The binder in this tutorial covers a long helical stretch near the start of Type II secretion system protein H, from Gammaproteobacteria, along with neighbouring strands. This surface offers a mix of greasy, polar and charged side chains.

The target sequence, possibly one domain of the protein, is: MAVLAIAGVLAATAAPAMQNIVYEQRLTAYVNELFGDLQLARSEAIKRVVQVTLCKSSDGAACSTTSNWQSGWIVFVDTDGDETADSGETIIKVRQALESGVTLRYGSSYDYVYYKSDGTAWPNATFTFCDTRGASYARAIIVSNTGRARTSSEASDGGALSCS

The starting design, a 67-residue minibinder, is: FLEEMKKFLEPLIELVKRNMEQKQQNVDMLDDEEIKEAFREQIQKSQKTLNQLQAFLAAVEAAIAHQ

The predicted pose of the binder on its target:
């Protein structure tokens, strides 16, 4: 009786905090995955002396103009600099769709971000990850045109992130 | 009730473990030492979280055995 009552009270008070930890662990994993891919793309562009591009891709082979970033992306050597994954161009990474309920937006009208051989990036914008908890739990990767990326819980101007 | 806590904790523990492995893959893949150290620090923090979750699961399992 007392052991079950104590366990019940502990479970009831701990459960909401534990659910939030699950959501945070999932977002953190996706943030670190994309952050690692951005850093890899920059390093490869410098090492190969060539443009390396990340683009939206739902099929893992071609850039998409119609899907969302949460549907997947590829990292590829963009030898002709046209921001499309042509035949003969090396695909370095393929990332599958994020779990249902997770969105990823890049604050640019372009379907891609690339790194030049000098390590600079274009376009500079913010990747924003959201889950079902909404904007107050959103996570960001801020990409500057100098090629540096940083993780943040705020927009680049220090304001709140948005999930729309 | 205790069974529901176990069903919640087991996948969470596996997720934390998988995330630690992913961070280690970034450490192995990347060249920038400042970035690698940031991931190593995250791995250390995740290990502390994992230890706490495993201790909590053990307590839940012990309580279930006392039913």
């Amino acid at each position: 009786m007392a052991v079950l009552a104590i366990a019940g009270v502990l479970a009831a008070t701990a459960a909401p905090a534990m659910q939030n930890i699950v959501y945070e662990q999932r977002l953190t994993a996706y943030v670190n995955e994309l952050f690692g891919d951005l850093q890899l793309a920059r390093s490869e562009a410098i090492k190969r002396v060539v443009q390396v591009t990340l683009c939206k891709s739902s099929d893992g082979a071609a850039c998409s103009t119609t899907s969302n970033w949460q549907s997947g992306w590829i990292v590829f050597v963009d030898t002709d600099g046209d921001e499309t994954a042509d035949s003969g161009e090396t695909i370095i990474k393929v990332r599958q769709a994020l779990e249902s309920g997770v969105t990823l937006r890049y604050g640019s009208s372009y379907d891609y971000v690339y790194y030049k051989s000098d390590g600079t990036a274009w376009p500079n914008a913010t990747f924003t990850f959201c889950d079902t908890r909404g904007a107050s739990y959103a996570r960001a990767i801020i990409v500057s045109n100098t090629g540096r990326a940083r993780t943040s819980s705020e927009a680049s101007d220090g304001g709140a992130l948005s999930c729309s | 009730f205790l069974e529901e806590m176990k069903k919640f904790l087991e996948p969470l523990i596996e997720l934390v473990k998988r995330n630690m492995e992913q961070k280690q893959q970034n450490v192995d893949m990347l060249d920038d030492e400042e970035i690698k150290e940031a991931f190593r620090e995250q791995i250390q923090k995740s290990q502390k979280t994992l230890n706490q979750l495993q201790a909590f699961l053990a307590a839940v399992e012990a309580a279930i055995a006392h039913q």

All structures here are predicted, and every verdict on binding is calculated from their interfaces rather than measured. Each step makes one mutation in the binder and is compared with the running best, initially the starting design.

Q: What happens when the first step changes leucine 9 to methionine, in the binder's first helix?

A: Predicted binding is unchanged. The starting design has no reliable placement on the target, and trading one greasy side chain for another does not supply one. The mutation is dropped.

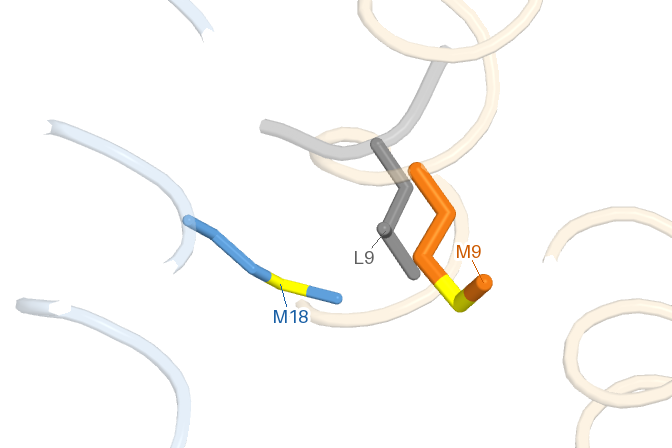
Leucine 9 to methionine near target Met18, with the old side chain gray, the new one orange and target residues blue. These views use one predicted model apiece and draw its polar contacts as dashes; some don't hold up in repeat predictions, and the text doesn't count them.

Q: How does leucine 15 to tryptophan, in the same helix, fare?

A: The calculation disfavors it. Neither version docks convincingly, so contacts cannot explain the cost of the bulkier side chain. Leu15 stays.

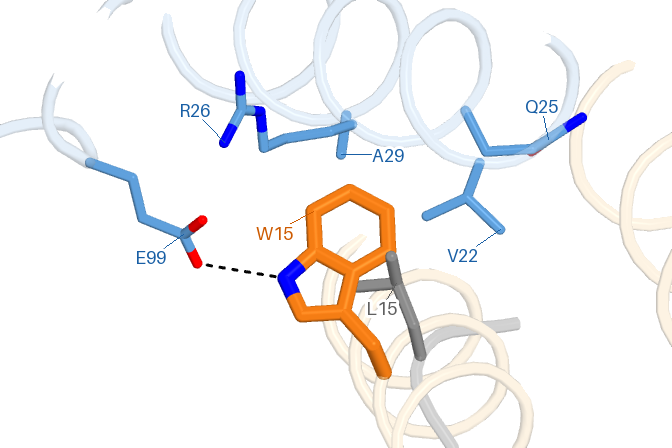
Leucine 15 to tryptophan, with target Val22, Gln25, Arg26 and Ala29.

Q: What about leucine 30 to glutamate, in the loop between the binder's helices?

A: Predicted binding is greatly improved. The binder now settles into a definite position, with Glu30 hydrogen bonding to target Gln39. A carboxylate can accept a bond from glutamine's amide, which leucine cannot, though that alone may not explain so large a gain. This design becomes the running best.

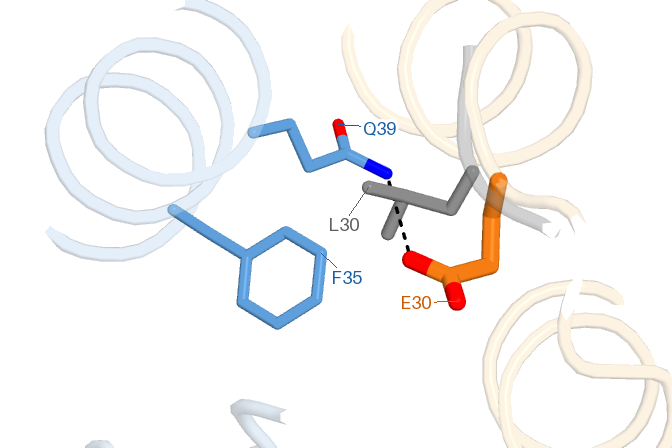
Leucine 30 to glutamate beside target Phe35 and Gln39, with the old binder laid onto the new pose.

Q: What comes of asparagine 26 to tyrosine, late in the first helix?

A: Predicted binding stays about level. Asn26 bonds to the backbone of target Asn32, rests on Phe35 and bonds through its own backbone to Gln39. Tyrosine lies against Asn32, Phe35 and Gly36 and bonds to the backbones of Asn32 and Gly36, while binder Ile35 gains contact with target Arg150. However, binder positions 26, 29 and 30 all let go of Gln39, so gains and losses may cancel. The running best stands.

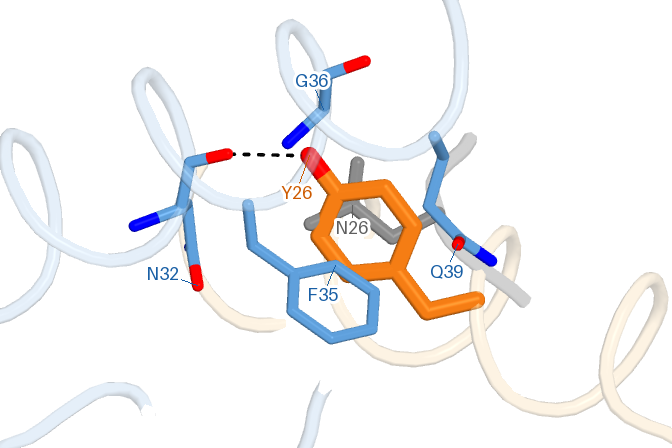
Asparagine 26 to tyrosine, with target Asn32, Phe35, Gly36 and Gln39.

Q: Next is valine 16 to glutamine, midway along that helix. What follows?

A: This is predicted to be very damaging. Val16 sits against target Gln25, and with glutamine in its place the binder has no dependable docking position. The spot probably needs compact, nonpolar packing, even though its partner is polar. Val16 stays.

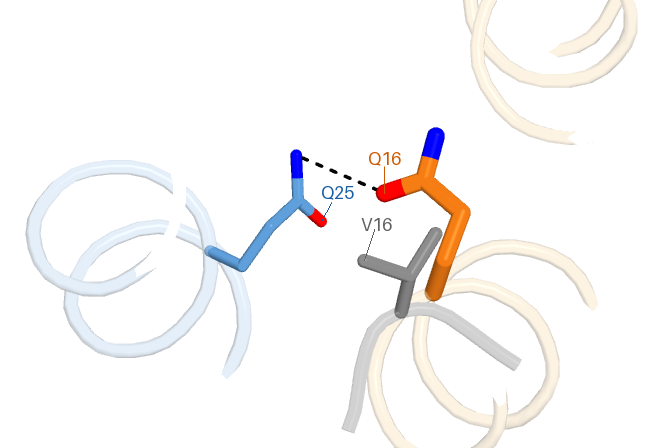
Valine 16 to glutamine, with target Gln25.

Q: In the second helix, what does phenylalanine 56 to glutamate do?

A: It is predicted to be tolerated. The ring covers target Leu10, Ala14 and Met18, whereas glutamate only grazes Met18. That greasy contact apparently contributes little, but with no gain the mutation is not kept.

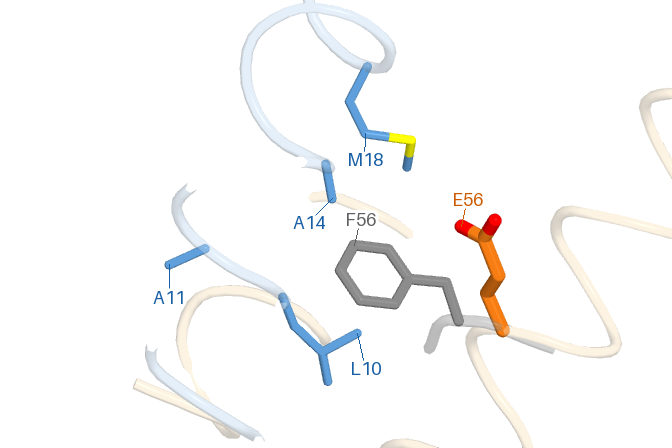
Phenylalanine 56 to glutamate, with target Leu10, Ala11, Ala14 and Met18.

Q: And leucine 12 to alanine, in the first helix?

A: The mutation is predicted to weaken binding. Leu12 nestles against target Ile21 and Val22, while alanine's methyl group scarcely reaches Val22. This hydrophobic patch seems to need the larger side chain, and Leu12 stays.

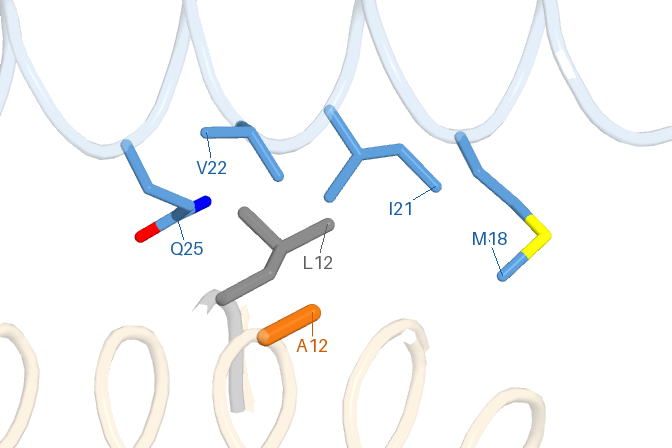
Leucine 12 to alanine, with target Met18, Ile21, Val22 and Gln25.

Q: How does the calculation judge asparagine 19 to leucine, also in the first helix?

A: It strongly disfavors the change. Asn19 hydrogen bonds to the side chain and backbone of target Gln25, presses on Thr28 and Ala29, and bonds through its backbone to Asn32. Leucine is similar in size but lacks the amide, and the docked arrangement becomes uncertain. The side-chain bonds probably help locate the helix, and Asn19 stays.

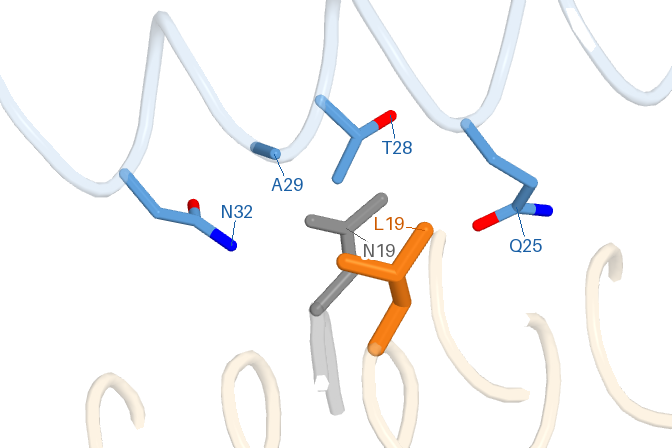
Asparagine 19 to leucine, with target Gln25, Thr28, Ala29 and Asn32.

Q: Back in the loop, what is the effect of glutamate 30 to aspartate?

A: Predicted binding is reduced. The shorter acid still bonds to target Gln39, and binder Glu34 even gains a salt bridge to target Arg148. The contacts do not account for the decline, but they show that bonding to Gln39 is not the whole story. Glu30 stays.

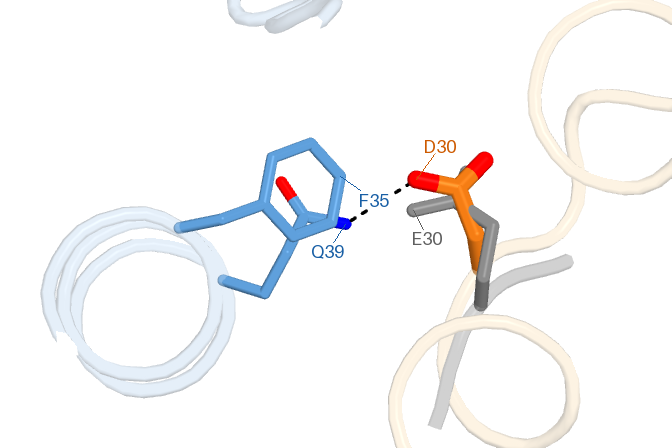
Glutamate 30 to aspartate, with target Phe35 and Gln39.

Q: What does alanine 59 to methionine, late in the second helix, bring?

A: Predicted binding is essentially unchanged. Both side chains just brush target Leu10, so the extra length finds no real packing. Ala59 stays.

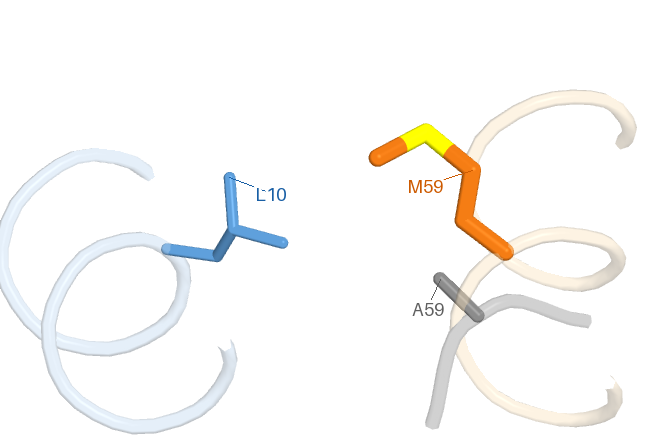
Alanine 59 to methionine, with target Leu10.

Q: What happens with asparagine 19 to serine?

A: Predicted binding is sharply reduced. Asparagine's network around target Gln25 gives way to a model with no trustworthy placement. Serine can hydrogen bond but is shorter. Taken with leucine, this suggests that the site needs both the reach and the polarity of Asn19, which stays.

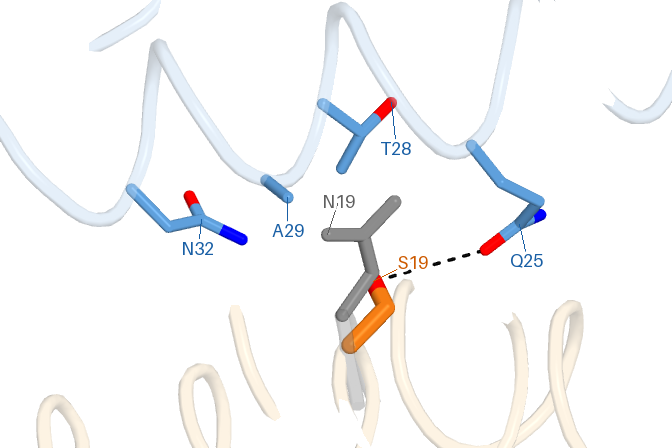
Asparagine 19 to serine, with target Gln25, Thr28, Ala29 and Asn32.

Q: And alanine 59 to valine?

A: The calculation finds it tolerated. The faint touch on target Leu10 disappears at no evident cost, suggesting that this position lies outside the working interface. The running best is unaltered.

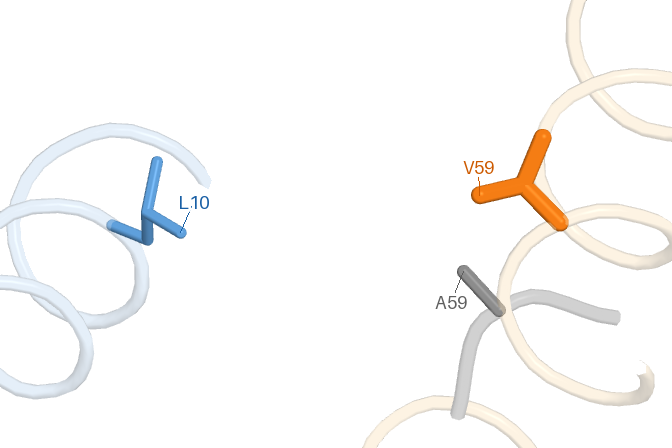
Alanine 59 to valine, with target Leu10.

Q: Where does asparagine 26 to phenylalanine lead?

A: It is predicted to be highly advantageous. Asparagine's hydrogen bonds give way to a ring lying across target Asn32, Phe35 and Gly36, and binder Gln22 gains a bond to Asn32. Binder Met29 and Glu30 lose their contacts with Gln39, which are evidently dispensable here.

Glycine has no side chain, so it leaves room for a ring beside Phe35. Tyrosine covers the same residues without a gain, perhaps because its hydroxyl is costly to bury or shifts the fit. The design with Phe26 and Glu30 becomes the running best.

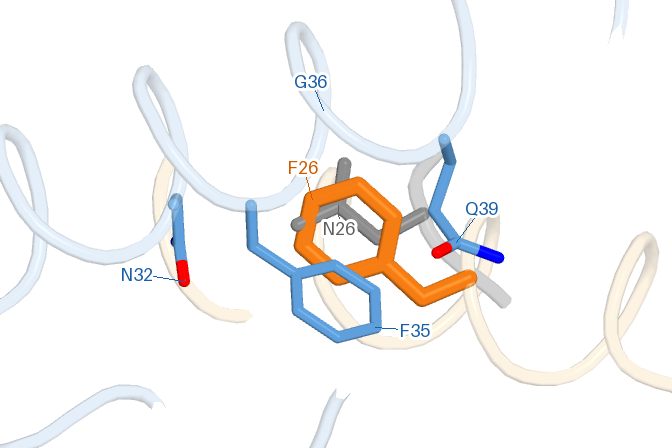
Asparagine 26 to phenylalanine, with target Asn32, Phe35, Gly36 and Gln39.

Q: What results from phenylalanine 26 to proline?

A: The mutation is predicted to weaken binding severely. The ring's packing on target Asn32, Phe35 and Gly36 is gone, and the model no longer places the binder with confidence. Proline also lacks a backbone amide hydrogen and may distort the helix. Phe26 stays.

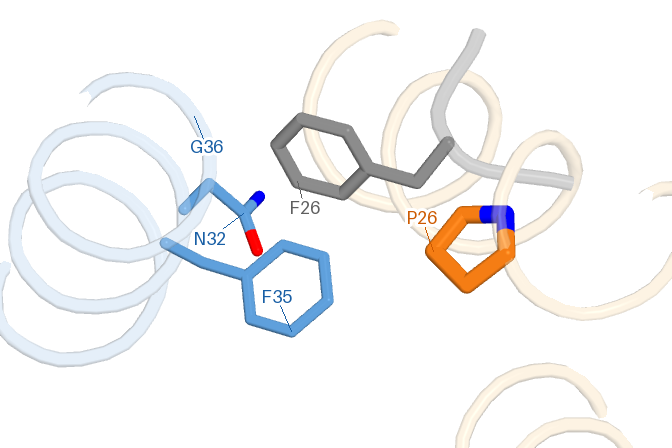
Phenylalanine 26 to proline, with target Asn32, Phe35 and Gly36.

Q: How about alanine 38 to glutamate, early in the second helix?

A: Predicted binding barely moves. Ala38 has no lasting contact, whereas Glu38 forms a salt bridge with target Arg150, as does binder Glu34. Exposed charge pairs compete with water, which may be why they add nothing. The mutation is dropped.

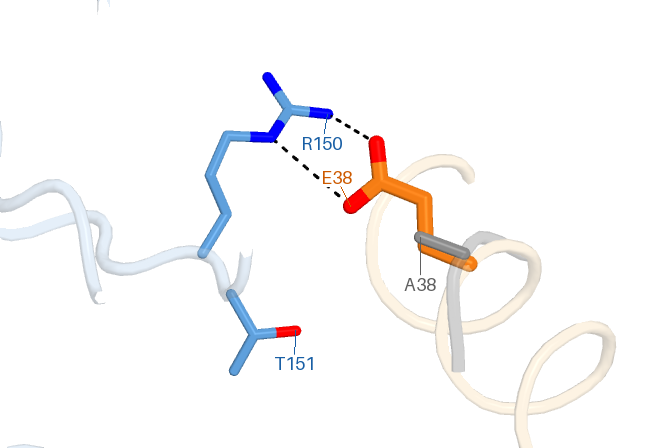
Alanine 38 to glutamate, with target Arg150 and Thr151.

Q: What follows from threonine 49 to valine, midway along the second helix?

A: It is predicted to be tolerated. These similarly shaped side chains both lean on target Ile21, so the hydroxyl appears unimportant. Thr49 stays.

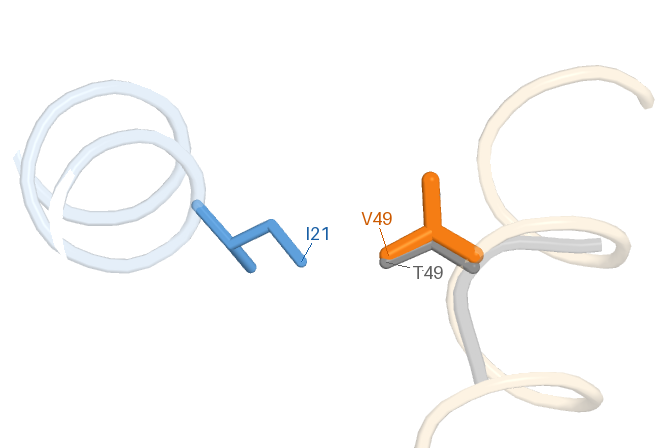
Threonine 49 to valine, with target Ile21.

Q: What does proline 11 to glutamate do in the first helix?

A: Predicted binding is unchanged. Neither residue makes steady contact with the target, and although binder Leu53 slips off target Ile21, there is no clear penalty. The mutation is not carried forward.

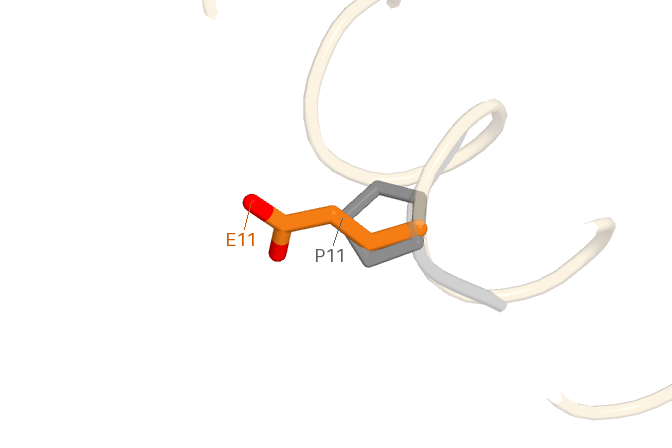
Proline 11 to glutamate, with no target residue close enough to be drawn.

The best design overall carries leucine 30 to glutamate and asparagine 26 to phenylalanine. Its modelled interface is confident, and its predicted binding is greatly improved over the start.

Its sequence is: FLEEMKKFLEPLIELVKRNMEQKQQFVDMEDDEEIKEAFREQIQKSQKTLNQLQAFLAAVEAAIAHQ

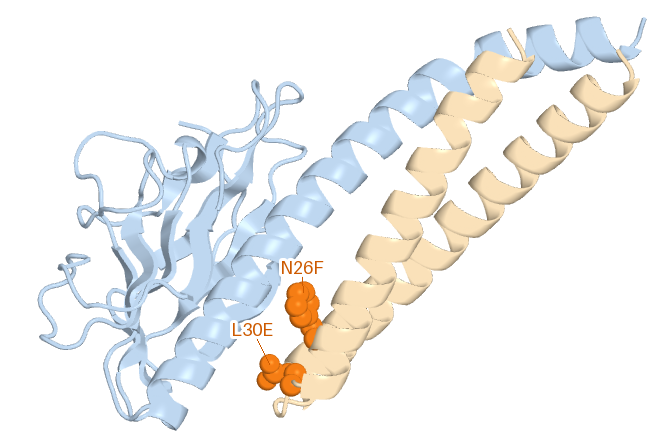
The final complex, with the target pale blue, the binder pale orange and the side chains that differ from the start as orange spheres.

For this target, the predictions favor a binder whose first helix tracks the target's helix with a particular series of side chains. They favor a sizeable hydrophobic residue at 12 against target Ile21 and Val22, a compact nonpolar one at 16 against Gln25, asparagine at 19 bonding to Gln25, and phenylalanine at 26 over Asn32, Phe35 and Gly36. In the loop, glutamate at 30 is preferred to leucine or aspartate, although its bond to Gln39 does not survive in the final model.

That model also has binder Phe8 and Leu9 on target Met18, Gln22 bonded to Asn32, Asp32 paired with Arg148, Phe39 on Phe35 and Thr151, and Gln42 bonded to Thr151, though no step isolates their contributions. The substitutions tried at binder positions 9, 11, 38, 49, 56 and 59 make little predicted difference, even when they add salt bridges. The calculations advise against shrinking Leu12, putting tryptophan at 15 or glutamine at 16, giving up the amide at 19, or placing proline at 26.